# Fitting a nanobody to a strand and loop of an actinomycete secreted protein

How can a binder grip a surface made largely of small or polar side chains? This site on a secreted protein from Actinomycetes combines β-strands with an adjoining loop. Its carboxylates, amides and hydroxyls need new partners when they lose water, while proline and valine offer only modest nonpolar patches to cover.

Target sequence: MTVFAALGTAVASTAAPALADGDNSIKVTGVGPENVGVDYTCASNAGVVAIKALAGAPDADRPSASGAQSPVTCDGSPQSDVVVLTGAKLAKGQQVQVRVALVTGDDTVVSGYANVYTLG

Starting nanobody (VHH) sequence: QVQLVESGGALVQPGGSLRLSCAASGRTDGIISFRWYRQAPGKEREWVAYISLRDGSTLYEDSVKGRFTISRDDARNTVYLQMNSLKPEDTAVYYCAAKRYEGLRMYDYWGQGTQVTVSS

Predicted complex (target, then binder):
Amino acid sequence: MTVFAALGTAVASTAAPALADGDNSIKVTGVGPENVGVDYTCASNAGVVAIKALAGAPDADRPSASGAQSPVTCDGSPQSDVVVLTGAKLAKGQQVQVRVALVTGDDTVVSGYANVYTLG
Amino acid sequence: QVQLVESGGALVQPGGSLRLSCAASGRTDGIISFRWYRQAPGKEREWVAYISLRDGSTLYEDSVKGRFTISRDDARNTVYLQMNSLKPEDTAVYYCAAKRYEGLRMYDYWGQGTQVTVSS
């Protein structure tokens, strides 16, 4: 399963509430030209091995940039990290949909978050 | 790079108090949070306390909530863990960790630990 397949219609201009699954949560804290900042928490028994990020135009069928961050720290504590994106650089003033997810080794999404940003 | 040095570990009686220090040196300007962890013999390392340098917020693992307090002194690049009402199960090596944003990524730095023993 991909992050895009797990998410519905993009949230246009407001932050969506984080979708927490018990002890697992993730949200976007910032979007740069080549990375996405996140805050997350995951339980040691959740099987989470990576954070995946996708970025692209809000109405596009496919992302223009993507990345993964591993390893992750799943010990129940609040964590901050960044996911480095590859693909098209995100430009100042560009409106982008960003989707992030905590994923297992077989790419099952444990928790996800999506929102639309305009790069500053 | 960041160097972290813990100090203040000691042998104390049950019900006693102890204050741990974590002194940070080196490239400290990108540190965004500090954590205390502990590891008892034969057990996995567990998170104890968290402080954000971005907004000052704190969070604690349930078993220490109300007994332990994390705080910082910006002028000295030092983080403290005040431990009150100590119990034998608090016996462990206590580690300080810092998360630092550098370039496009975040990095974790760890101290070498300080031994706390709670015994009658």

All structures and outcomes here are computed predictions, so experiments might tell a different story. Numbering is sequential along each chain, with no antibody scheme applied.

At the start, binder R35, Y37, W47, Y50 and L59 meet the target loop from D75 to P78. Binder R54 reaches target D39, and CDR3 lies along the target strand that begins at Q79. Each mutant is made from the current lead, the best design so far, and compared with it. Replacements are always in the binder.

## CDR2 and CDR3 across the site

Q: Binder Y50, in CDR2, rests against target P78. What follows when Y50F removes its hydroxyl?

A: Predicted affinity falls sharply, and the mutant has no reliable placement on the target. Phenylalanine keeps the ring, so the hydroxyl appears to matter, although the proline contact alone does not explain why.

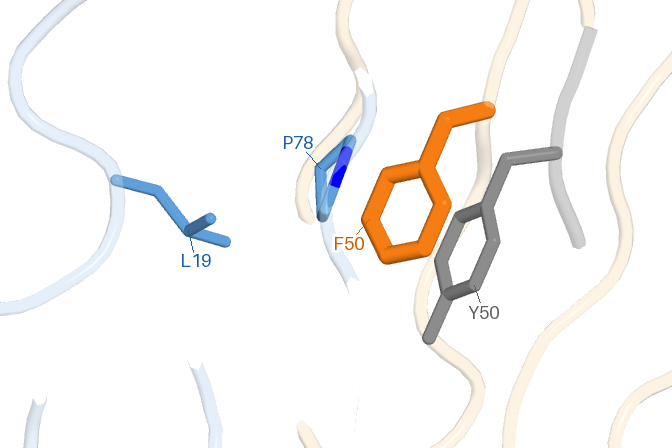
Y50F near target L19 and P78, with the old side chain in gray, the new one in orange and target residues in blue. Only one of the repeated predictions is pictured each time, with dashes for its possible hydrogen bonds; the discussion ignores those that don't recur across predictions.

Q: In CDR2, R54 forms a salt bridge with target D39 and a hydrogen bond to target S80. In CDR3, Y101 hydrogen-bonds to target N35 and covers target V82. How do R54G and Y101F fare together?

A: The modelled interface deteriorates severely, leaving no trustworthy pose. Both replacements remove polar groups that engage the target, and this mutant cannot apportion the loss between them.

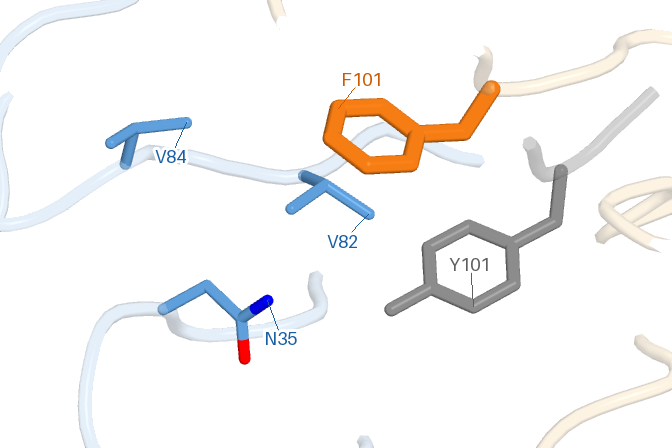
Y101F beside target N35, V82 and V84.

Q: In CDR3, K99 hydrogen-bonds to target Q79 and the backbone of S80, also lying against that serine, while binder D108 grazes target T73. What do K99D and D108I do?

A: The pair is predicted to destabilize the complex greatly, and its geometry becomes uncertain. A short carboxylate cannot donate hydrogen bonds as lysine does, which is a plausible cause, but D108I may contribute.

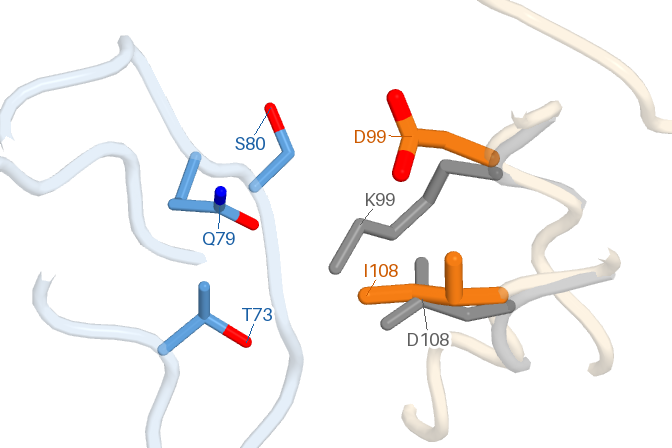
K99D and D108I laid onto the earlier pose, with target T73, Q79 and S80.

Q: L104, in CDR3, leans on target E34 and V84, and its backbone hydrogen-bonds to target N35. What is the effect of L104G?

A: Predicted binding is stronger, and this mutant becomes the current lead. G104 only brushes target N35 and V82. Hydrogen bonds also disappear between binder K99 and the target S80 backbone, binder Y101 and target N35, and binder R105 and target Q69. The contacts therefore do not explain the gain; glycine may let the loop adopt a less strained shape.

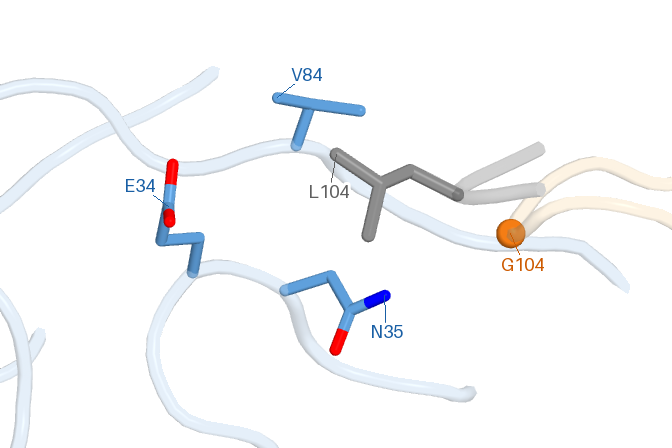
L104G with target E34, N35 and V84.

## The target proline and the neighbouring strands

Q: L59, in CDR2, sits against target P78. How does the aromatic replacement L59Y compare?

A: It is far inferior by the score, with no dependable binding arrangement. Aromatic rings often suit proline, but binder W47 and Y50 already flank this one, and there may be no room for another ring.

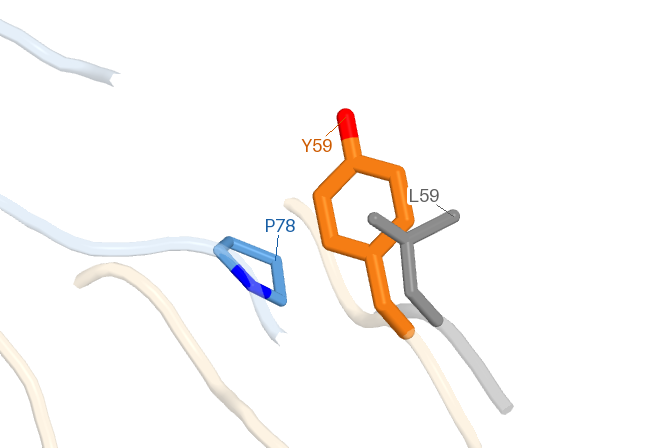
L59Y next to target P78.

Q: Binder Y50 touches target P78, and M106 in CDR3 stretches over target S80, D81 and V82. What happens with Y50T plus M106V?

A: Predicted binding is much weaker, and the binder's position is unresolved. Both new side chains are short and β-branched, so either could leave a gap; their effects are not separated here.

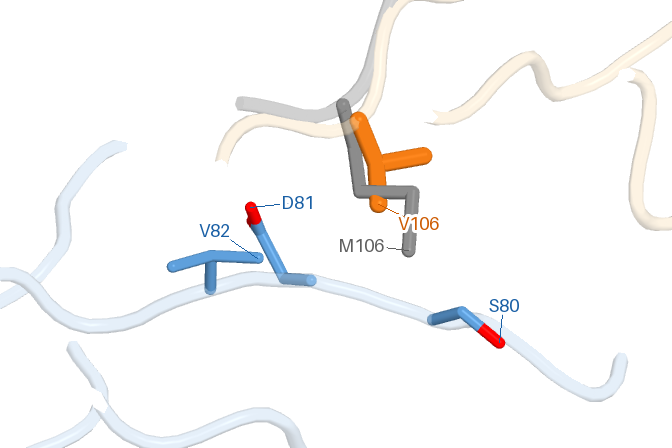
M106V superimposed on the earlier pose, with target S80, D81 and V82.

Q: Binder R54 pairs with target D39 and hydrogen-bonds to target S80. What does R54T do alone?

A: Predicted affinity falls steeply, and no convincing complex emerges. Threonine is polar, but it probably lacks the reach, as well as the charge, to engage the aspartate.

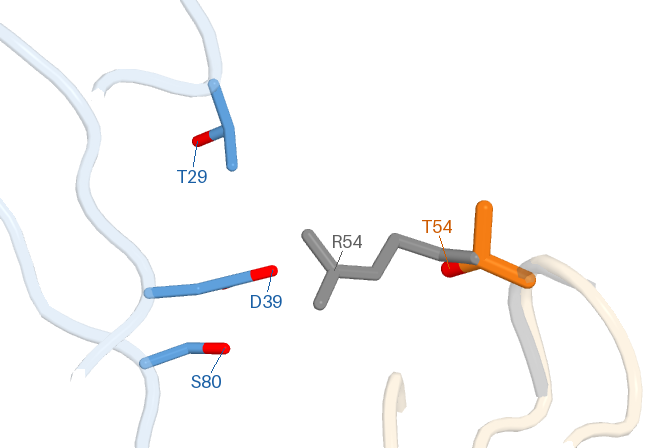
R54T laid onto the earlier pose, near target T29, D39 and S80.

Q: Y50N puts a small amide where the binder's ring meets target P78. How does the interface respond?

A: The modelled interface deteriorates badly and loses its defined pose. Since neither a plain ring nor a small polar group substitutes, the position seems to need tyrosine's ring and hydroxyl together.

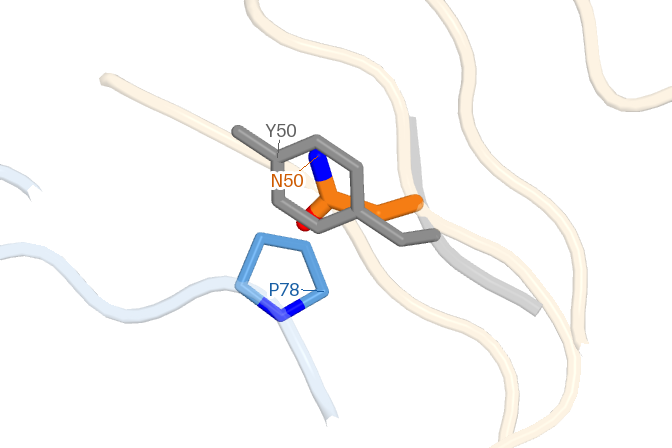
Y50N beside target P78.

Q: In the current lead, R105 of CDR3 has no persistent contact with the target. What comes of R105K, which retains the charge?

A: This replacement is predicted to destabilize the complex severely, and the docking becomes unreliable. The contacts offer no explanation.

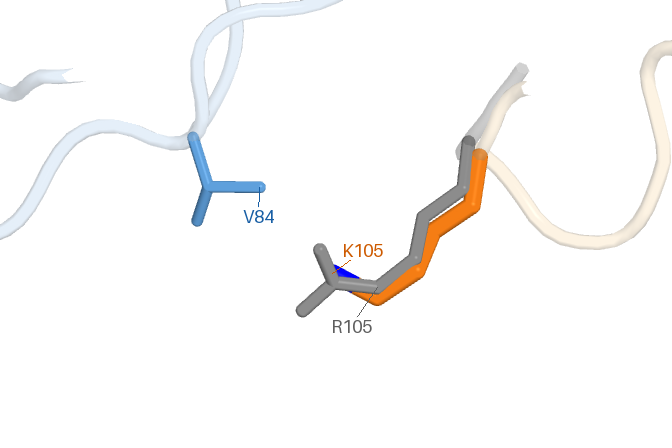
R105K near target V84.

Q: S52, in CDR2, also makes no lasting target contact. What happens when S52D adds a negative charge?

A: Predicted affinity rises greatly, and S52D joins L104G in the current lead. D52 still makes no consistent contact with the target. Elsewhere, binder K99 regains its hydrogen bond to the target S80 backbone, and the backbone of binder G104 bonds to target N35. Binder R54 loses its bond to target S80 but keeps its salt bridge. The benefit is presumably indirect, perhaps through aspartate steadying the CDR2 turn.

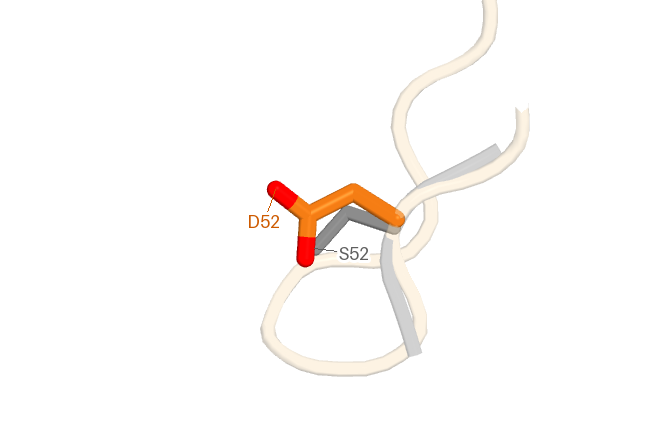
S52D, with no target residue close enough to be drawn.

## The valine patch and the salt bridge

Q: Binder Y101 now rests on target V82, while binder R105 skims target V82 and V84. How do Y101V and R105W perform together?

A: The mutant is greatly inferior by the score and cannot be placed with confidence. Valine may cover too little of the patch, or tryptophan may crowd the loop, but neither is isolated as the cause.

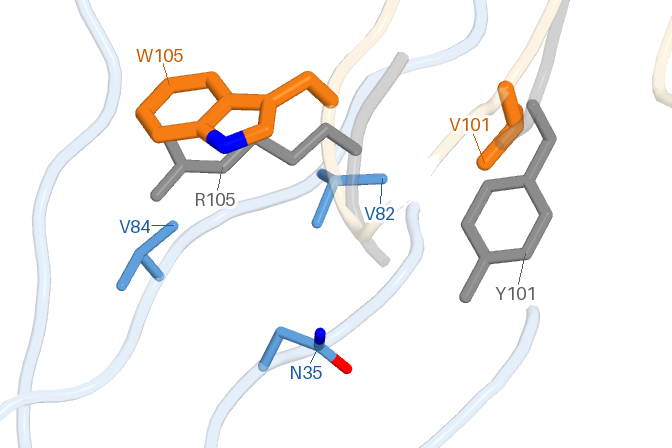
Y101V and R105W with target N35, V82 and V84.

Q: Binder R54 now engages the target through its salt bridge to D39. What does the nonpolar R54L do?

A: Predicted binding is far weaker, with no settled pose. Leucine would leave the target carboxylate without its partner, a likely cost.

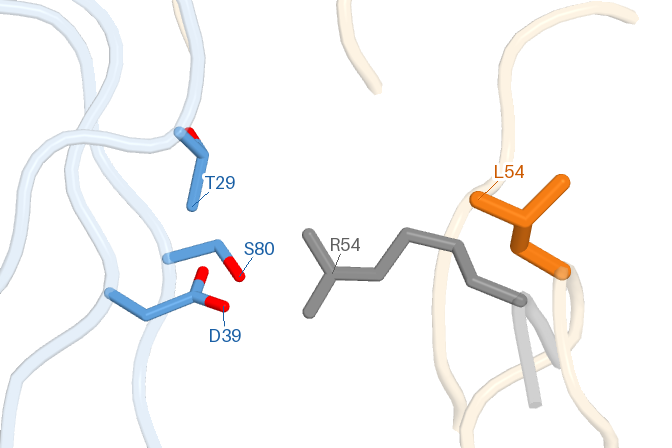
R54L near target T29, D39 and S80.

Q: R54H offers target D39 an imidazole in place of the arginine. What is the result?

A: There is a large fall in predicted affinity, and the binding mode is unclear. Histidine is shorter and mostly uncharged at neutral pH, so it probably cannot sustain the ion pair.

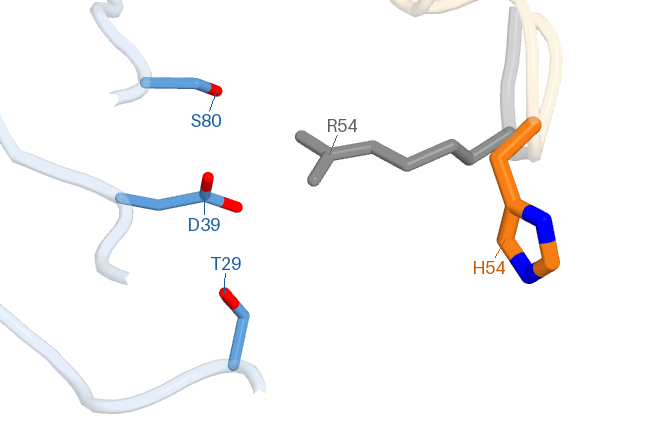
R54H overlaid on the earlier pose, with target T29, D39 and S80.

Q: R54Y exchanges the same salt-bridging arginine for a long side chain with a hydroxyl. How does it compare?

A: The modelled interface again deteriorates sharply, without a credible pose. Length and a hydrogen-bond donor appear insufficient. The replacements at this position point to a need for positive charge, arginine's particular geometry, or both.

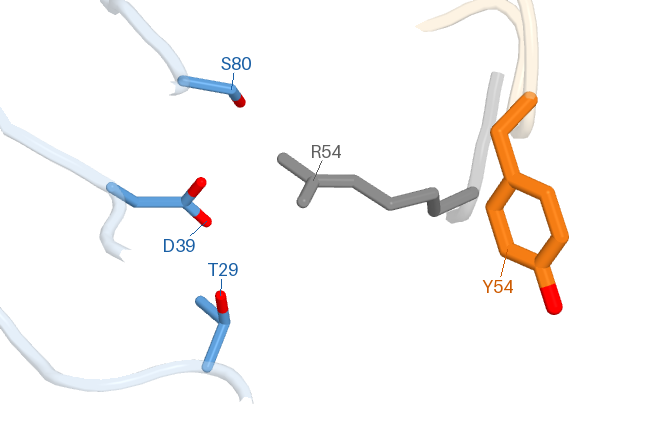
R54Y with target T29, D39 and S80.

## CDR3 and CDR1 along the strand and loop

Q: Binder K99 donates hydrogen bonds to target Q79 and the backbone of target S80. What follows from K99T?

A: The replacement is predicted to destabilize the complex substantially, and no firm placement remains. Threonine is probably too short to reach those acceptors, a reading that also fits the earlier mutant containing K99D.

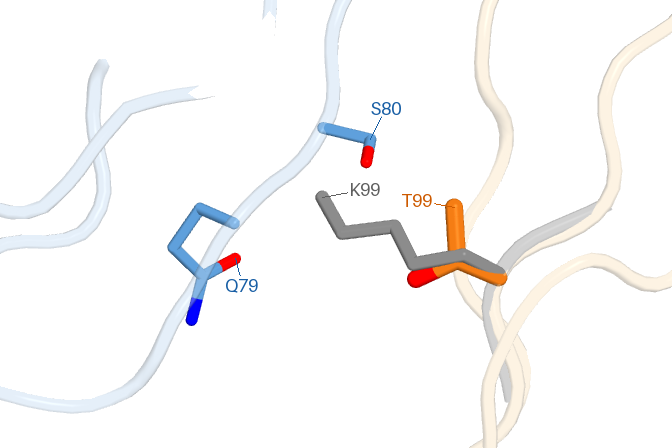
K99T laid onto the earlier pose, beside target Q79 and S80.

Q: Binder M106 lies across target S80, D81 and V82. How does M106L, similar in size and also nonpolar, fare?

A: Predicted binding is much weaker, and the pose is in doubt. Methionine's flexible, unbranched chain may follow the strand in a way that branched leucine, or the earlier valine, cannot.

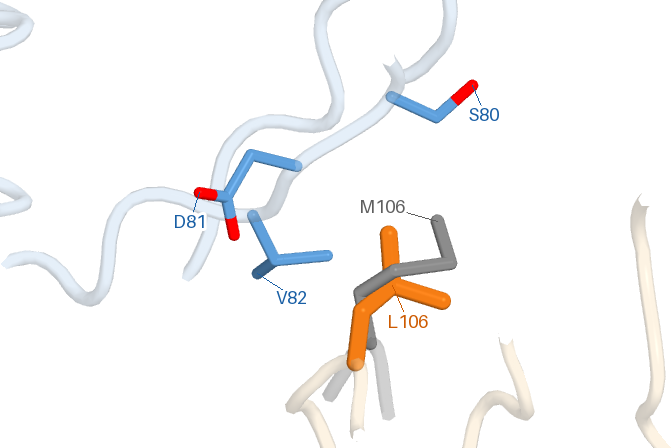
M106L against target S80, D81 and V82.

Q: Binder R105 lightly touches target V82 and V84. What happens when R105M removes its charge?

A: Predicted affinity is essentially unchanged, and the current lead keeps arginine. M105 grazes the same valines, while binder K99 gains close contact with target S80. Charge thus seems dispensable here, which leaves the large loss with lysine, on an earlier lead, unexplained.

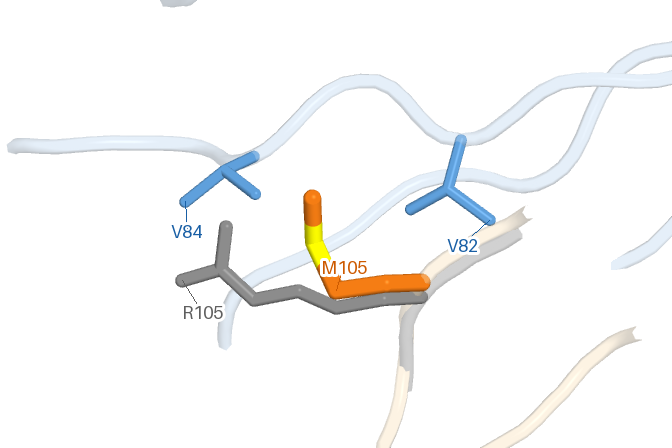
R105M near target V82 and V84.

Q: In CDR1, I32 just reaches target S80. Binder R35, which initially hydrogen-bonds to the target P78 backbone, now only skims target S77, P78 and Q79. What do I32L and R35Y do together?

A: The modelled interface improves, and both replacements enter the current lead. The pose shifts, with Y35 lying against target S77, P78 and Q79 and hydrogen-bonding to the P78 backbone, while binder L32 remains marginal at target S80. Binder R54 regains its hydrogen bond to that serine and binder K99 settles against it, although binder Y37 loses its packing against target D75. The tyrosine's broad face and hydroxyl offer a plausible explanation, but neither replacement is tested alone.

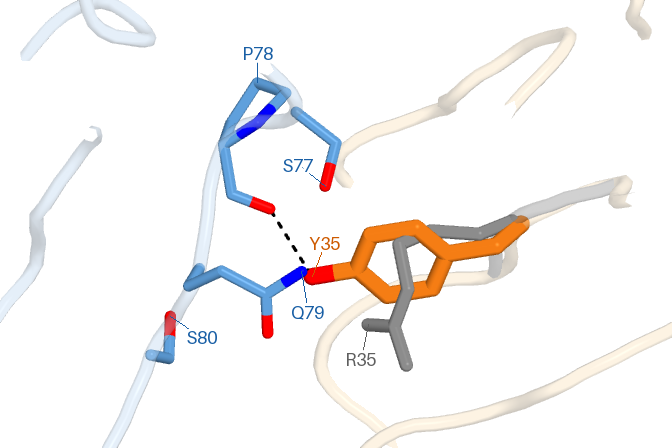
R35Y with target S77, P78, Q79 and S80, the old binder laid onto the new pose.

## The whole interface

The best design overall carries I32L, R35Y, S52D and L104G. It is far superior to the start by the score, and its interface is predicted with confidence.

Final sequence: QVQLVESGGALVQPGGSLRLSCAASGRTDGILSFYWYRQAPGKEREWVAYIDLRDGSTLYEDSVKGRFTISRDDARNTVYLQMNSLKPEDTAVYYCAAKRYEGGRMYDYWGQGTQVTVSS

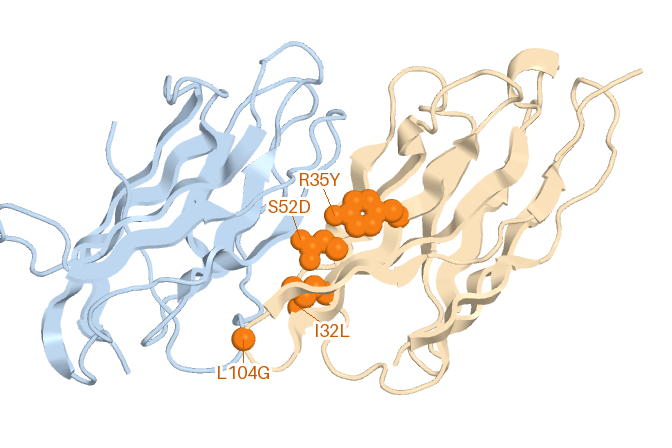
The final complex, with the target pale blue, the binder pale orange and side chains that differ from the start as orange spheres.

The predictions favor a binder that surrounds target P78 with aromatic and aliphatic side chains: Y35, W47, Y50 and L59. Binder Y37 adds a hydrogen bond to target D75, although it and W47 are never varied. Along the strands, the models prefer long, flexible binder residues, with R54 pairing with target D39, K99 bonding to target Q79 and the S80 backbone, and M106 spanning target S80 to V82. Binder Y101 also covers that valine.

Around these contacts, the predictions favor aspartate at binder position 52 and glycine at 104, possibly for their effects on loop shape. They disfavor neutral replacements at 54, a short side chain at 99, branching at 106, tyrosine at 59, and loss of the hydroxyl or ring at 50. Position 105 accepts arginine or methionine but fares poorly with lysine, so even a conservative replacement at the rim can carry a large predicted cost.